The target is a polyketide cyclase from Intrasporangiaceae.

Target sequence: MISRLAFTDAWEMDHPADEVLRVLADVDSYMQWWPQVKEVERVDSEHGQLRVCSRIPVSLRMTITREAELPEIGLLRVRVQGDLRGWSQWHVAAVPGGCRVAYTQEVSIAHPFFKLVAAVPLIGVRVIRANHDAMMRGGQQGLGEYLAA

Starting nanobody, numbered sequentially along the chain: QVQLVESGGGLVQAGGSLKVSCAASGRAFDEYNYAWFRQAPGKEREFVSGIRYSGYTDYADSVKGRFTISRDNTKNTVSLQMDSLKPEDTAVYYCAASESFWGSVRREEKLDYWGQGTQVTVSS

Predicted structure:
């Protein structure tokens, strides 16, 4: 059974939108502030490889491909292939006192272990969502600390 | 591979303006990110401004509002317009480049190619 999952998260940051967008556009920096991002490797000018590991001690390995970098509208988007397949997107909008960072992701699971977890009735999707939520909490806190440094 | 040659440096009075340019030779100019760094005597080289392949611009706090970076994909040049110059802007200005999506414009160690530099001197 192939599970297709959609995630929407929002971070409130007390930093200007252009500052936050600049850091999010710098994918090489993710290992410095995002604890769950374990490896970032450049494959070529359009492709990179990421290894992430959240609360579940099993790594997800993905190739990301550039789809959009549109700073005038605060949008960064990548195609995701590998252990997850689909896309991920940042949208950063200015608000009074800072900015709002919207993360959206729509993926199917290709990793055998995570497919098995997702297939468990009633519980599987909750476990996957909790794993995602832990990663997103780590990212929000880490980005805030990185921007304050 | 890209080769970078800076030009346009010189002597200017405080409060004045100067434009430095970086001519890039090699393939695929529009696939690179570019940055300007500067090094004053006795100081470490510091980030000044950058422009990503997408057109996204970035500026050090010390120059924001006074300097403007631009790129011209038809002439294969990156320019830094420097207005309201101050004596503390005196430095050798270096053009640098990194490959496309993955390269940072702000972090010196992520820039793959460097020019020889052009001297900018701002007198009181």
């Amino acid at each position: 059974m192939i599970s297709r999952l959609a995630f929407t998260d929002a971070w409130e940051m007390d930093h200007p939108a252009d500052e936050v967008l600049r850091v999010l556009a710098d994918v090489d920096s993710y290992m410095q502030w995002w604890p769950q991002v374990k490896e970032v490797e450049r494959v070529d000018s359009e492709h990179g490889q990421l290894r992430v590991c959240s609360r579940i001690p099993v790594s997800l390995r993905m190739t990301i491909t550039r789809e959009a970098e549109l700073p005038e509208i605060g949008l960064l988007r990548v195609r995701v292939q590998g252990d997850l397949r689909g896309w991920s997107q940042w949208h950063v909008a200015a608000v009074p006192g800072g900015c709002r960072v919207a993360y959206t992701q729509e993926v199917s699971i290709a990793h055998p272990f995570f497919k098995l977890v997702a297939a468990v009735p009633l519980i599987g999707v909750r476990v996957i969502r909790a794993n995602h939520d832990a990663m997103m909490r780590g990212g929000q806190q880490g980005l805030g600390e990185y921007l304050a440094a | 591979q890209v080769q970078l040659v800076e030009s346009g440096g010189g002597l200017v009075q405080a409060g004045g303006s100067l434009k430095v340019s970086c001519a890039a030779s090699g393939r695929a100019f529009d696939e690179y990110n570019y940055a300007w760094f500067r090094q004053a005597p006795g100081k470490e080289r510091e980030f000044v401004s950058g422009i990503r392949y997408s057109g996204y611009t970035d500026y050090a706090d010390s120059v924001k509002g006074r300097f403007t970076i631009s790129r011209d994909n038809t002439k294969n040049t990156v320019s830094l317009q420097m207005d309201s110059l101050k004596p503390e802007d005196t430095a050798v200005y270096y053009c640098a480049a990194s490959e496309s999506f993955w390269g940072s414009v702000r972090r010196e160690e992520k820039l793959d190619y460097w020019g020889q530099g052009t001297q900018v001197t701002v007198s009181s």

All structures and binding outcomes here are computed, and none has been measured.

The first round changes Ser54 to Lys in CDR2, where the serine hydrogen-bonds to the target's Glu69. The predicted effect on binding is unfavorable. No reliable binding mode emerges. Lysine complements glutamate in charge, but is probably too long to replace this short-range hydrogen bond.

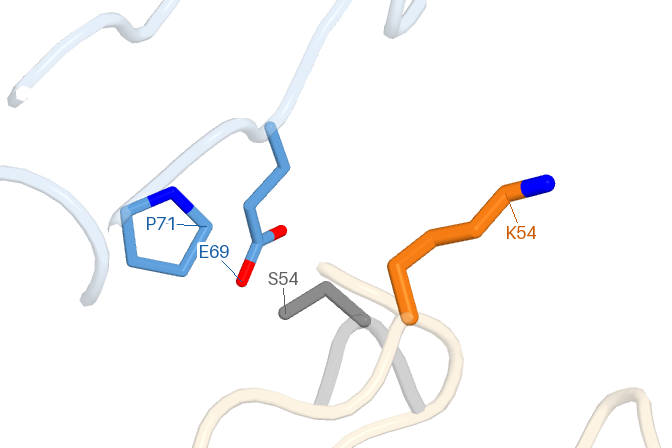
Ser54 to Lys near target Glu69 and Pro71, with the old side chain gray, the new one orange and target residues blue. Each close-up shows one of several predicted models, with close polar atoms joined by dashes; some don't hold up in repeat predictions, and the text doesn't count them.

Next is Trp102 to Phe in CDR3. The tryptophan lies against the target's Val27, Val40, Arg42, Ser45, His47, Gly48 and Ile64, and hydrogen-bonds to the backbone of Asp44 and His47. With Phe in place, the target is modelled as engaged about as well as by the baseline, which stays. Phe keeps Val27, Arg42, His47, Gly48 and Ile64 without the hydrogen bonds, suggesting that aromatic packing matters most here.

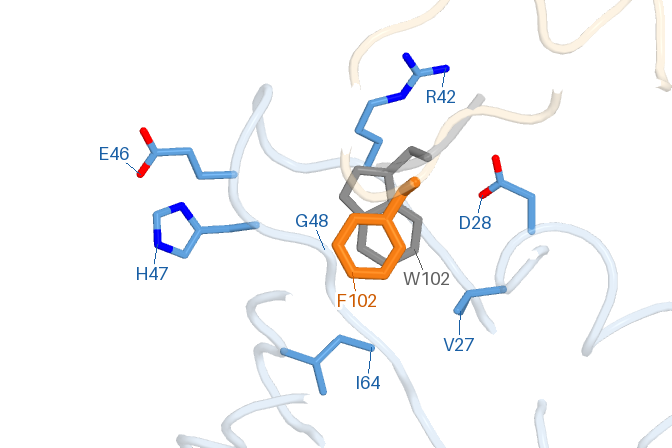
Trp102 to Phe, with target residues including Val27, Arg42, His47 and Ile64.

At the same site, the next round tries Trp102 to Lys. Carrying it, the binder is predicted to be severely impaired, and its placement becomes uncertain. A flexible, charged chain is presumably a poor substitute for a ring in this partly hydrophobic patch.

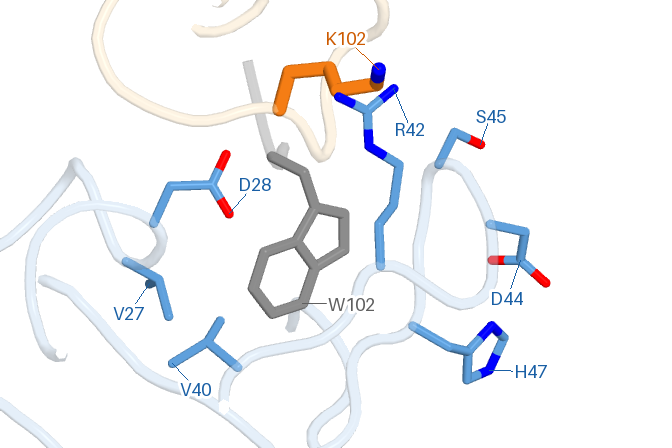
Trp102 to Lys, overlaid on the earlier design's pose, with target residues including Val27, Val40, Arg42 and His47.

Val105 to Thr alters a CDR3 residue with no consistent target contact. Computed binding stays about level, so Val remains. Thr makes no lasting contact either, which likely explains why the similarly shaped swap matters little.

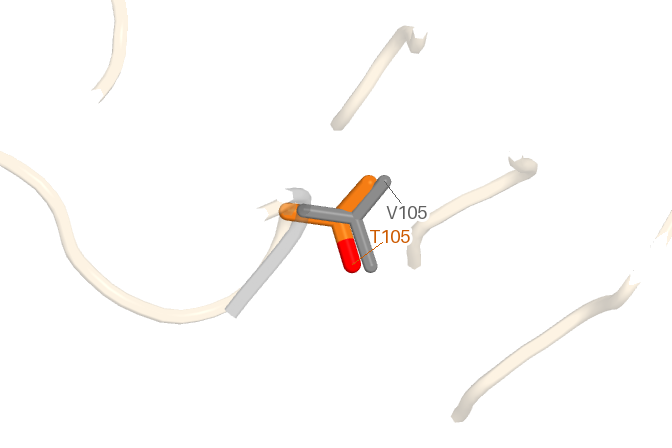
Val105 to Thr, with no target residue close enough to draw.

Ser98, also in CDR3, likewise lacks a regular partner on the target. If Ser98 to Tyr is introduced, binding is expected to weaken. The model no longer settles on a complex. No lost contact explains this, though a bulky ring might disturb the loop.

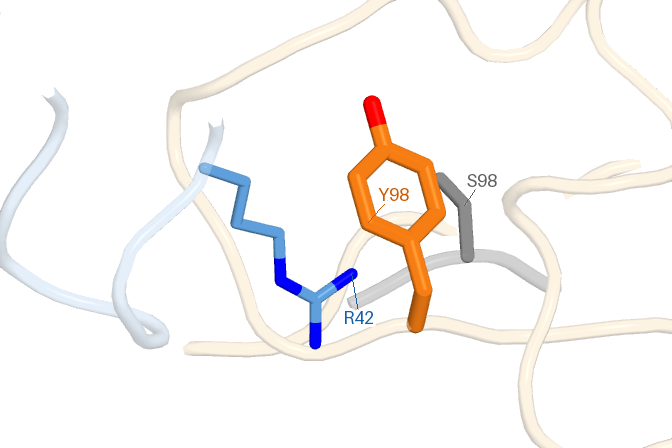
Ser98 to Tyr, shown with target Arg42.

Back in CDR2, the mutation is Tyr56 to Glu. The tyrosine rests on the target's Leu21, Arg22 and Pro71 and hydrogen-bonds to the backbone of Asp18 and Arg22. The calculations indicate that Glu strongly disfavors complex formation, and they give no dependable pose. It probably forfeits the ring's packing while bringing negative charge near the target's Asp18 and Glu69.

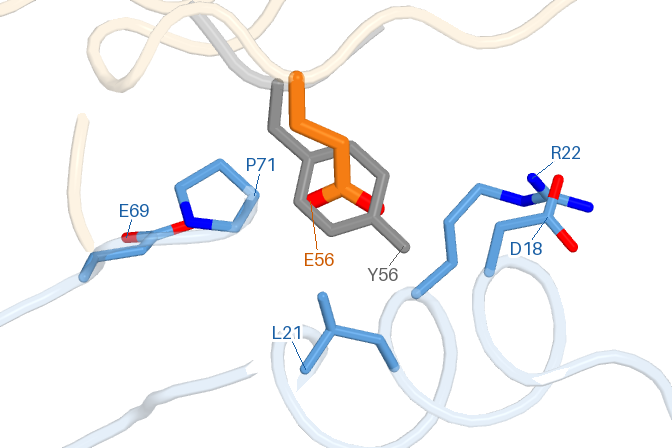
Tyr56 to Glu among target Asp18, Leu21, Arg22, Glu69 and Pro71.

Phe101 to Ile replaces a CDR3 ring that touches the target's Glu46, Ile64 and Arg66. The predicted effect is favorable, and this becomes the baseline. Ile101 sits against Arg66 and forms a backbone-to-backbone hydrogen bond with Ser45. The binder's Trp102 gains a hydrogen bond to the target's Glu46 backbone but leaves Val40 and Arg42, the latter now met by binder Ser100. The smaller, branched side chain may let the loop settle more comfortably.

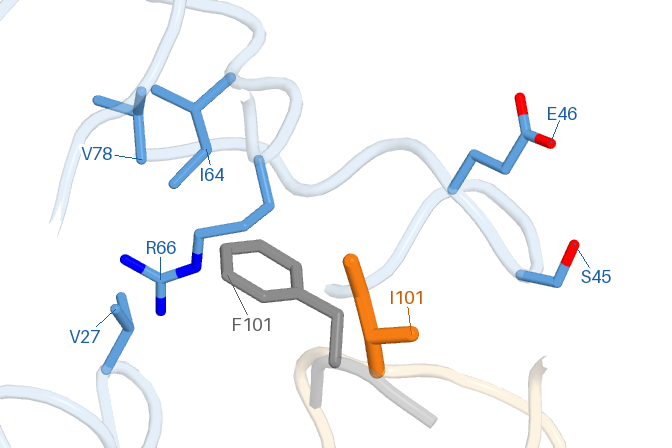
Phe101 to Ile, with target residues including Ser45, Glu46, Ile64 and Arg66.

Asp58 to Gly concerns a CDR2 residue salt-bridged to the target's Arg22. With Gly there, the target is predicted to be engaged far worse than by the baseline. The binder has no well-defined position, plausibly because the charge pair is gone and glycine loosens the backbone.

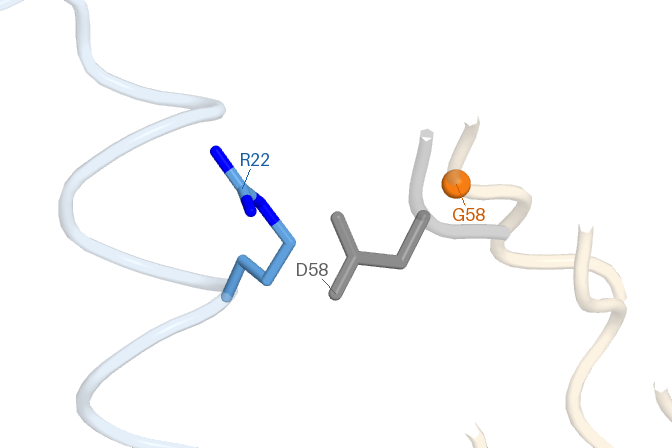
Asp58 to Gly beside target Arg22.

Then comes Tyr53 to Val, at a CDR2 residue that leans on the target's Glu69 and hydrogen-bonds to it. The resulting binder is computed to be greatly impaired, with no trustworthy docking. Valine likely lacks both the reach and the polar tip to engage Glu69.

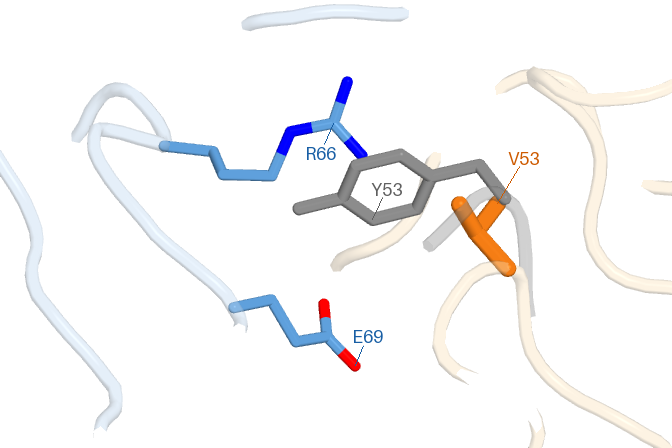
Tyr53 to Val near target Arg66 and Glu69.

In CDR3, Glu99 to Leu changes a residue that only grazes the target's Arg42 and Ser45. Predicted binding drops. Leu99 contacts Ser45 and binder Trp102 gains a backbone hydrogen bond with the target's Asp28, but the bonds from Ile101 to Ser45 and from Trp102 to Glu46 disappear. The loop seems to shift at a net cost, and losing an acid near Arg42 may contribute.

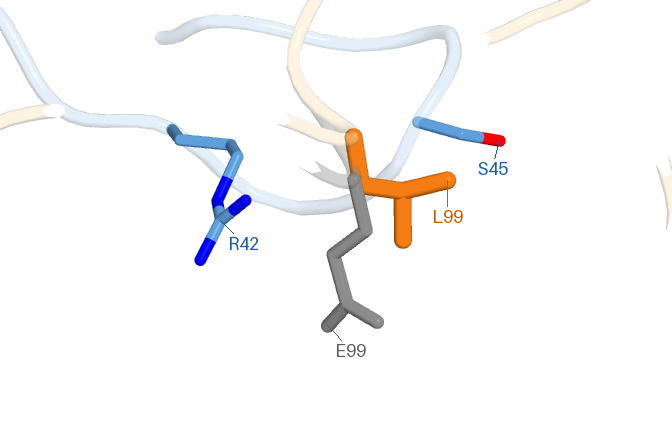
Glu99 to Leu, with target Arg42 and Ser45.

Position 54, whose serine hydrogen-bonds to the target's Glu69, now gets Ser54 to Ile. With this mutation, binding is expected to weaken sharply, and no convincing complex forms in the model. Taken with the lysine result, this suggests the site needs a small, polar side chain.

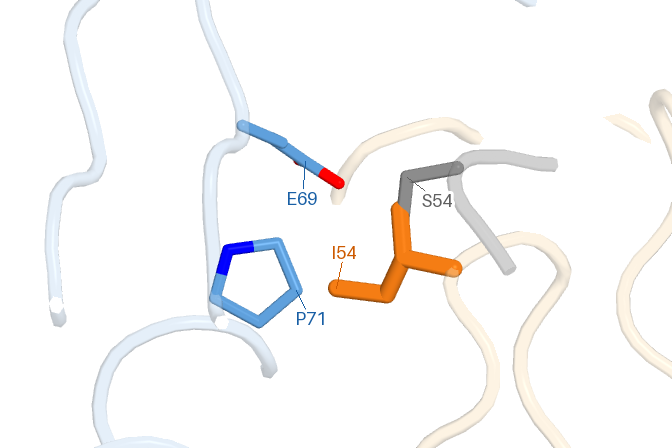
Ser54 to Ile near target Glu69 and Pro71.

Arg107 to Tyr replaces a CDR3 residue that forms a salt bridge with the target's Asp28. The calculations say this disfavors the complex. Tyr107 only brushes the target's Tyr146, probably too little to make up for a charge pair on this acidic stretch.

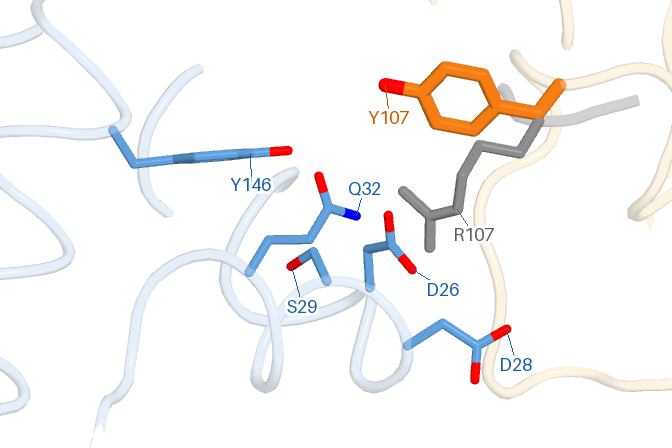
Arg107 to Tyr, with target Asp26, Asp28, Ser29, Gln32 and Tyr146.

Tyr53 to Phe removes just the hydroxyl from the residue hydrogen-bonded to the target's Glu69. The predicted effect is strongly unfavorable. The ring still meets Glu69, and also Arg66, but its hydrogen bond is gone, as are those from binder Ile101 and Trp102 to the target's Ser45 and Glu46. Since Val also fares badly, the hydroxyl appears important, perhaps for positioning the whole binder.

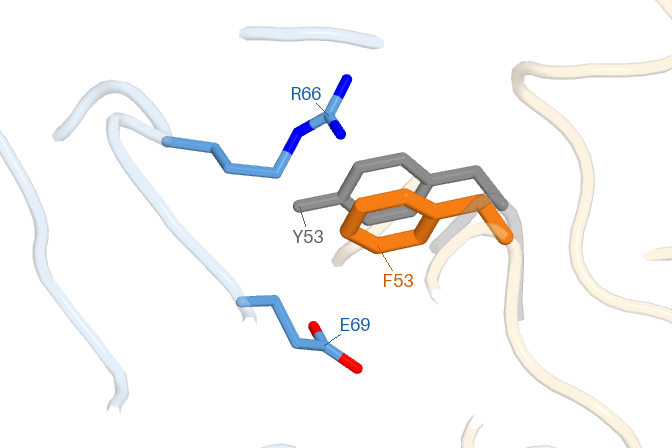
Tyr53 to Phe, with target Arg66 and Glu69.

Lys110 to Gln, in CDR3, changes a residue that lies against the target's Asp28 and pairs with its charge. With Gln in place, the target is modelled as engaged better than by the baseline, so the mutation is kept. Gln110 still touches Asp28 and adds a hydrogen bond to Arg42 through its backbone. Binder Ser100 and Ser104 also pick up the target's Ser45 and Asp28, respectively. A neutral residue may sit more easily near Arg42, outweighing the lost salt bridge.

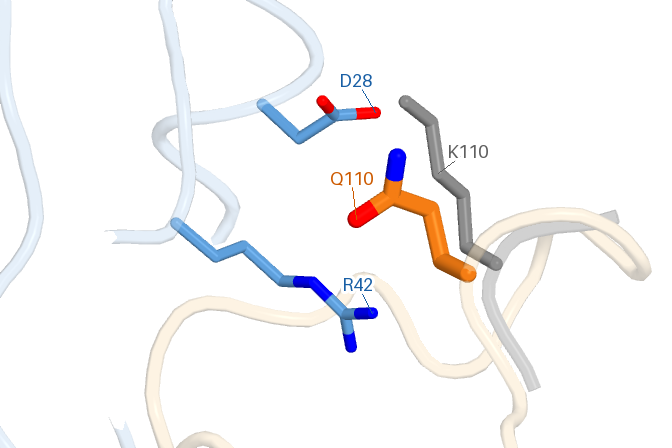
Lys110 to Gln, with target Asp28 and Arg42.

On this background, Ile101 to Phe restores the original residue. Ile currently touches the target's Glu46 and shares a backbone hydrogen bond with Ser45. Carrying Phe, the binder is predicted to be heavily impaired. Yet Phe keeps both contacts and adds Arg66, while binder Trp102 regains the target's Val40 and Arg42. The contacts don't explain the loss, but both comparisons at this position favor Ile.

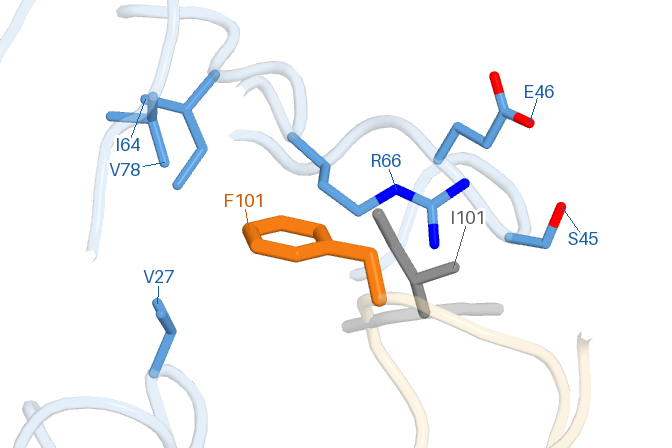
Ile101 to Phe, with target residues including Ser45, Glu46, Ile64 and Arg66.

Tyr56 to Trp enlarges the CDR2 ring that covers the target's Leu21, Arg22, Ala25 and Pro71 and hydrogen-bonds to the Asp18 and Arg22 backbone. Computed binding rises substantially, making this the baseline. Trp56 gives up those hydrogen bonds, keeps the packing and extends it to Glu69. Elsewhere, binder Glu31 gains a hydrogen bond to the target's Ser45, and Trp102 a backbone one to Val27. Together with the Glu result, this suggests that broad aromatic coverage counts for more than the hydroxyl.

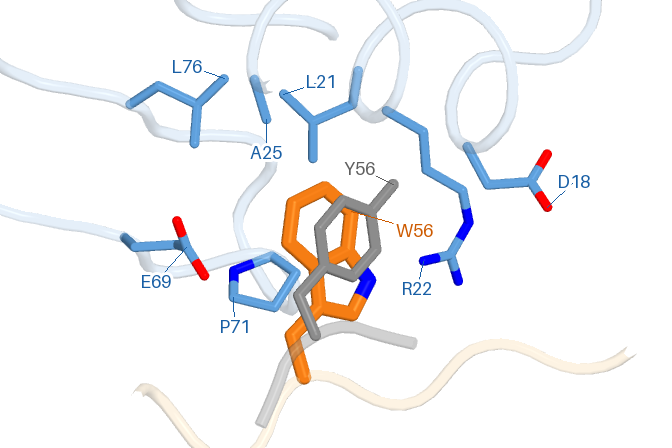
Tyr56 to Trp, with target residues including Leu21, Arg22, Ala25, Glu69 and Pro71.

The best design overall combines Phe101 to Ile, Lys110 to Gln and Tyr56 to Trp. It has a confidently modelled interface and is predicted to bind far better than the starting nanobody.

Final sequence: QVQLVESGGGLVQAGGSLKVSCAASGRAFDEYNYAWFRQAPGKEREFVSGIRYSGWTDYADSVKGRFTISRDNTKNTVSLQMDSLKPEDTAVYYCAASESIWGSVRREEQLDYWGQGTQVTVSS

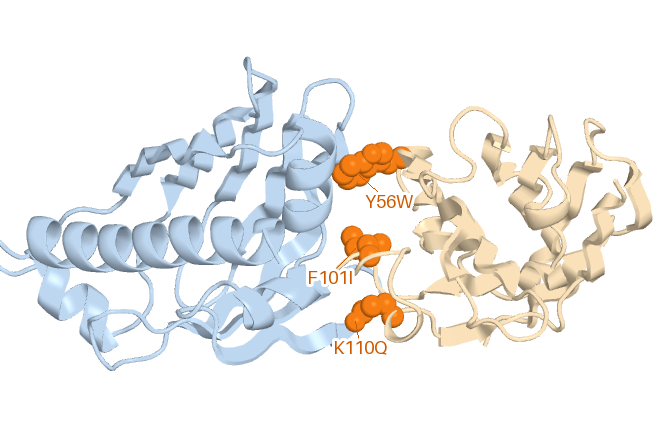
The final complex, with the target pale blue, the binder pale orange and side chains that differ from the start as orange spheres.

For this target, the predictions favor two aromatic anchors on the binder. One is Trp56, over the target's Leu21, Arg22, Ala25 and Pro71. The other is position 102, against Val27, His47, Gly48 and Ile64, where Phe serves about as well as Trp. Around the target's Glu69, they favor a small, polar Ser54 and Tyr53, although the tyrosine's hydrogen bond is absent from the final model.

They also favor keeping binder Asp58 opposite Arg22, and Arg107 beside the acidic stretch, where its final partner is Asp26. Binder Arg52 and Asp112 pair with the target's Glu69 and Arg42, but neither is tested by mutation. In CDR3, Ile is preferred over Phe at 101, and neutral Gln over Lys at 110.

The changes to avoid, by these predictions, are Glu at 56, Lys at 102, larger residues at 54, and loss of the hydroxyl at 53 or the charges at 58 and 107. Tyr at 98 and Leu at 99 are also disfavored, even though the residues they replace have little contact with the target.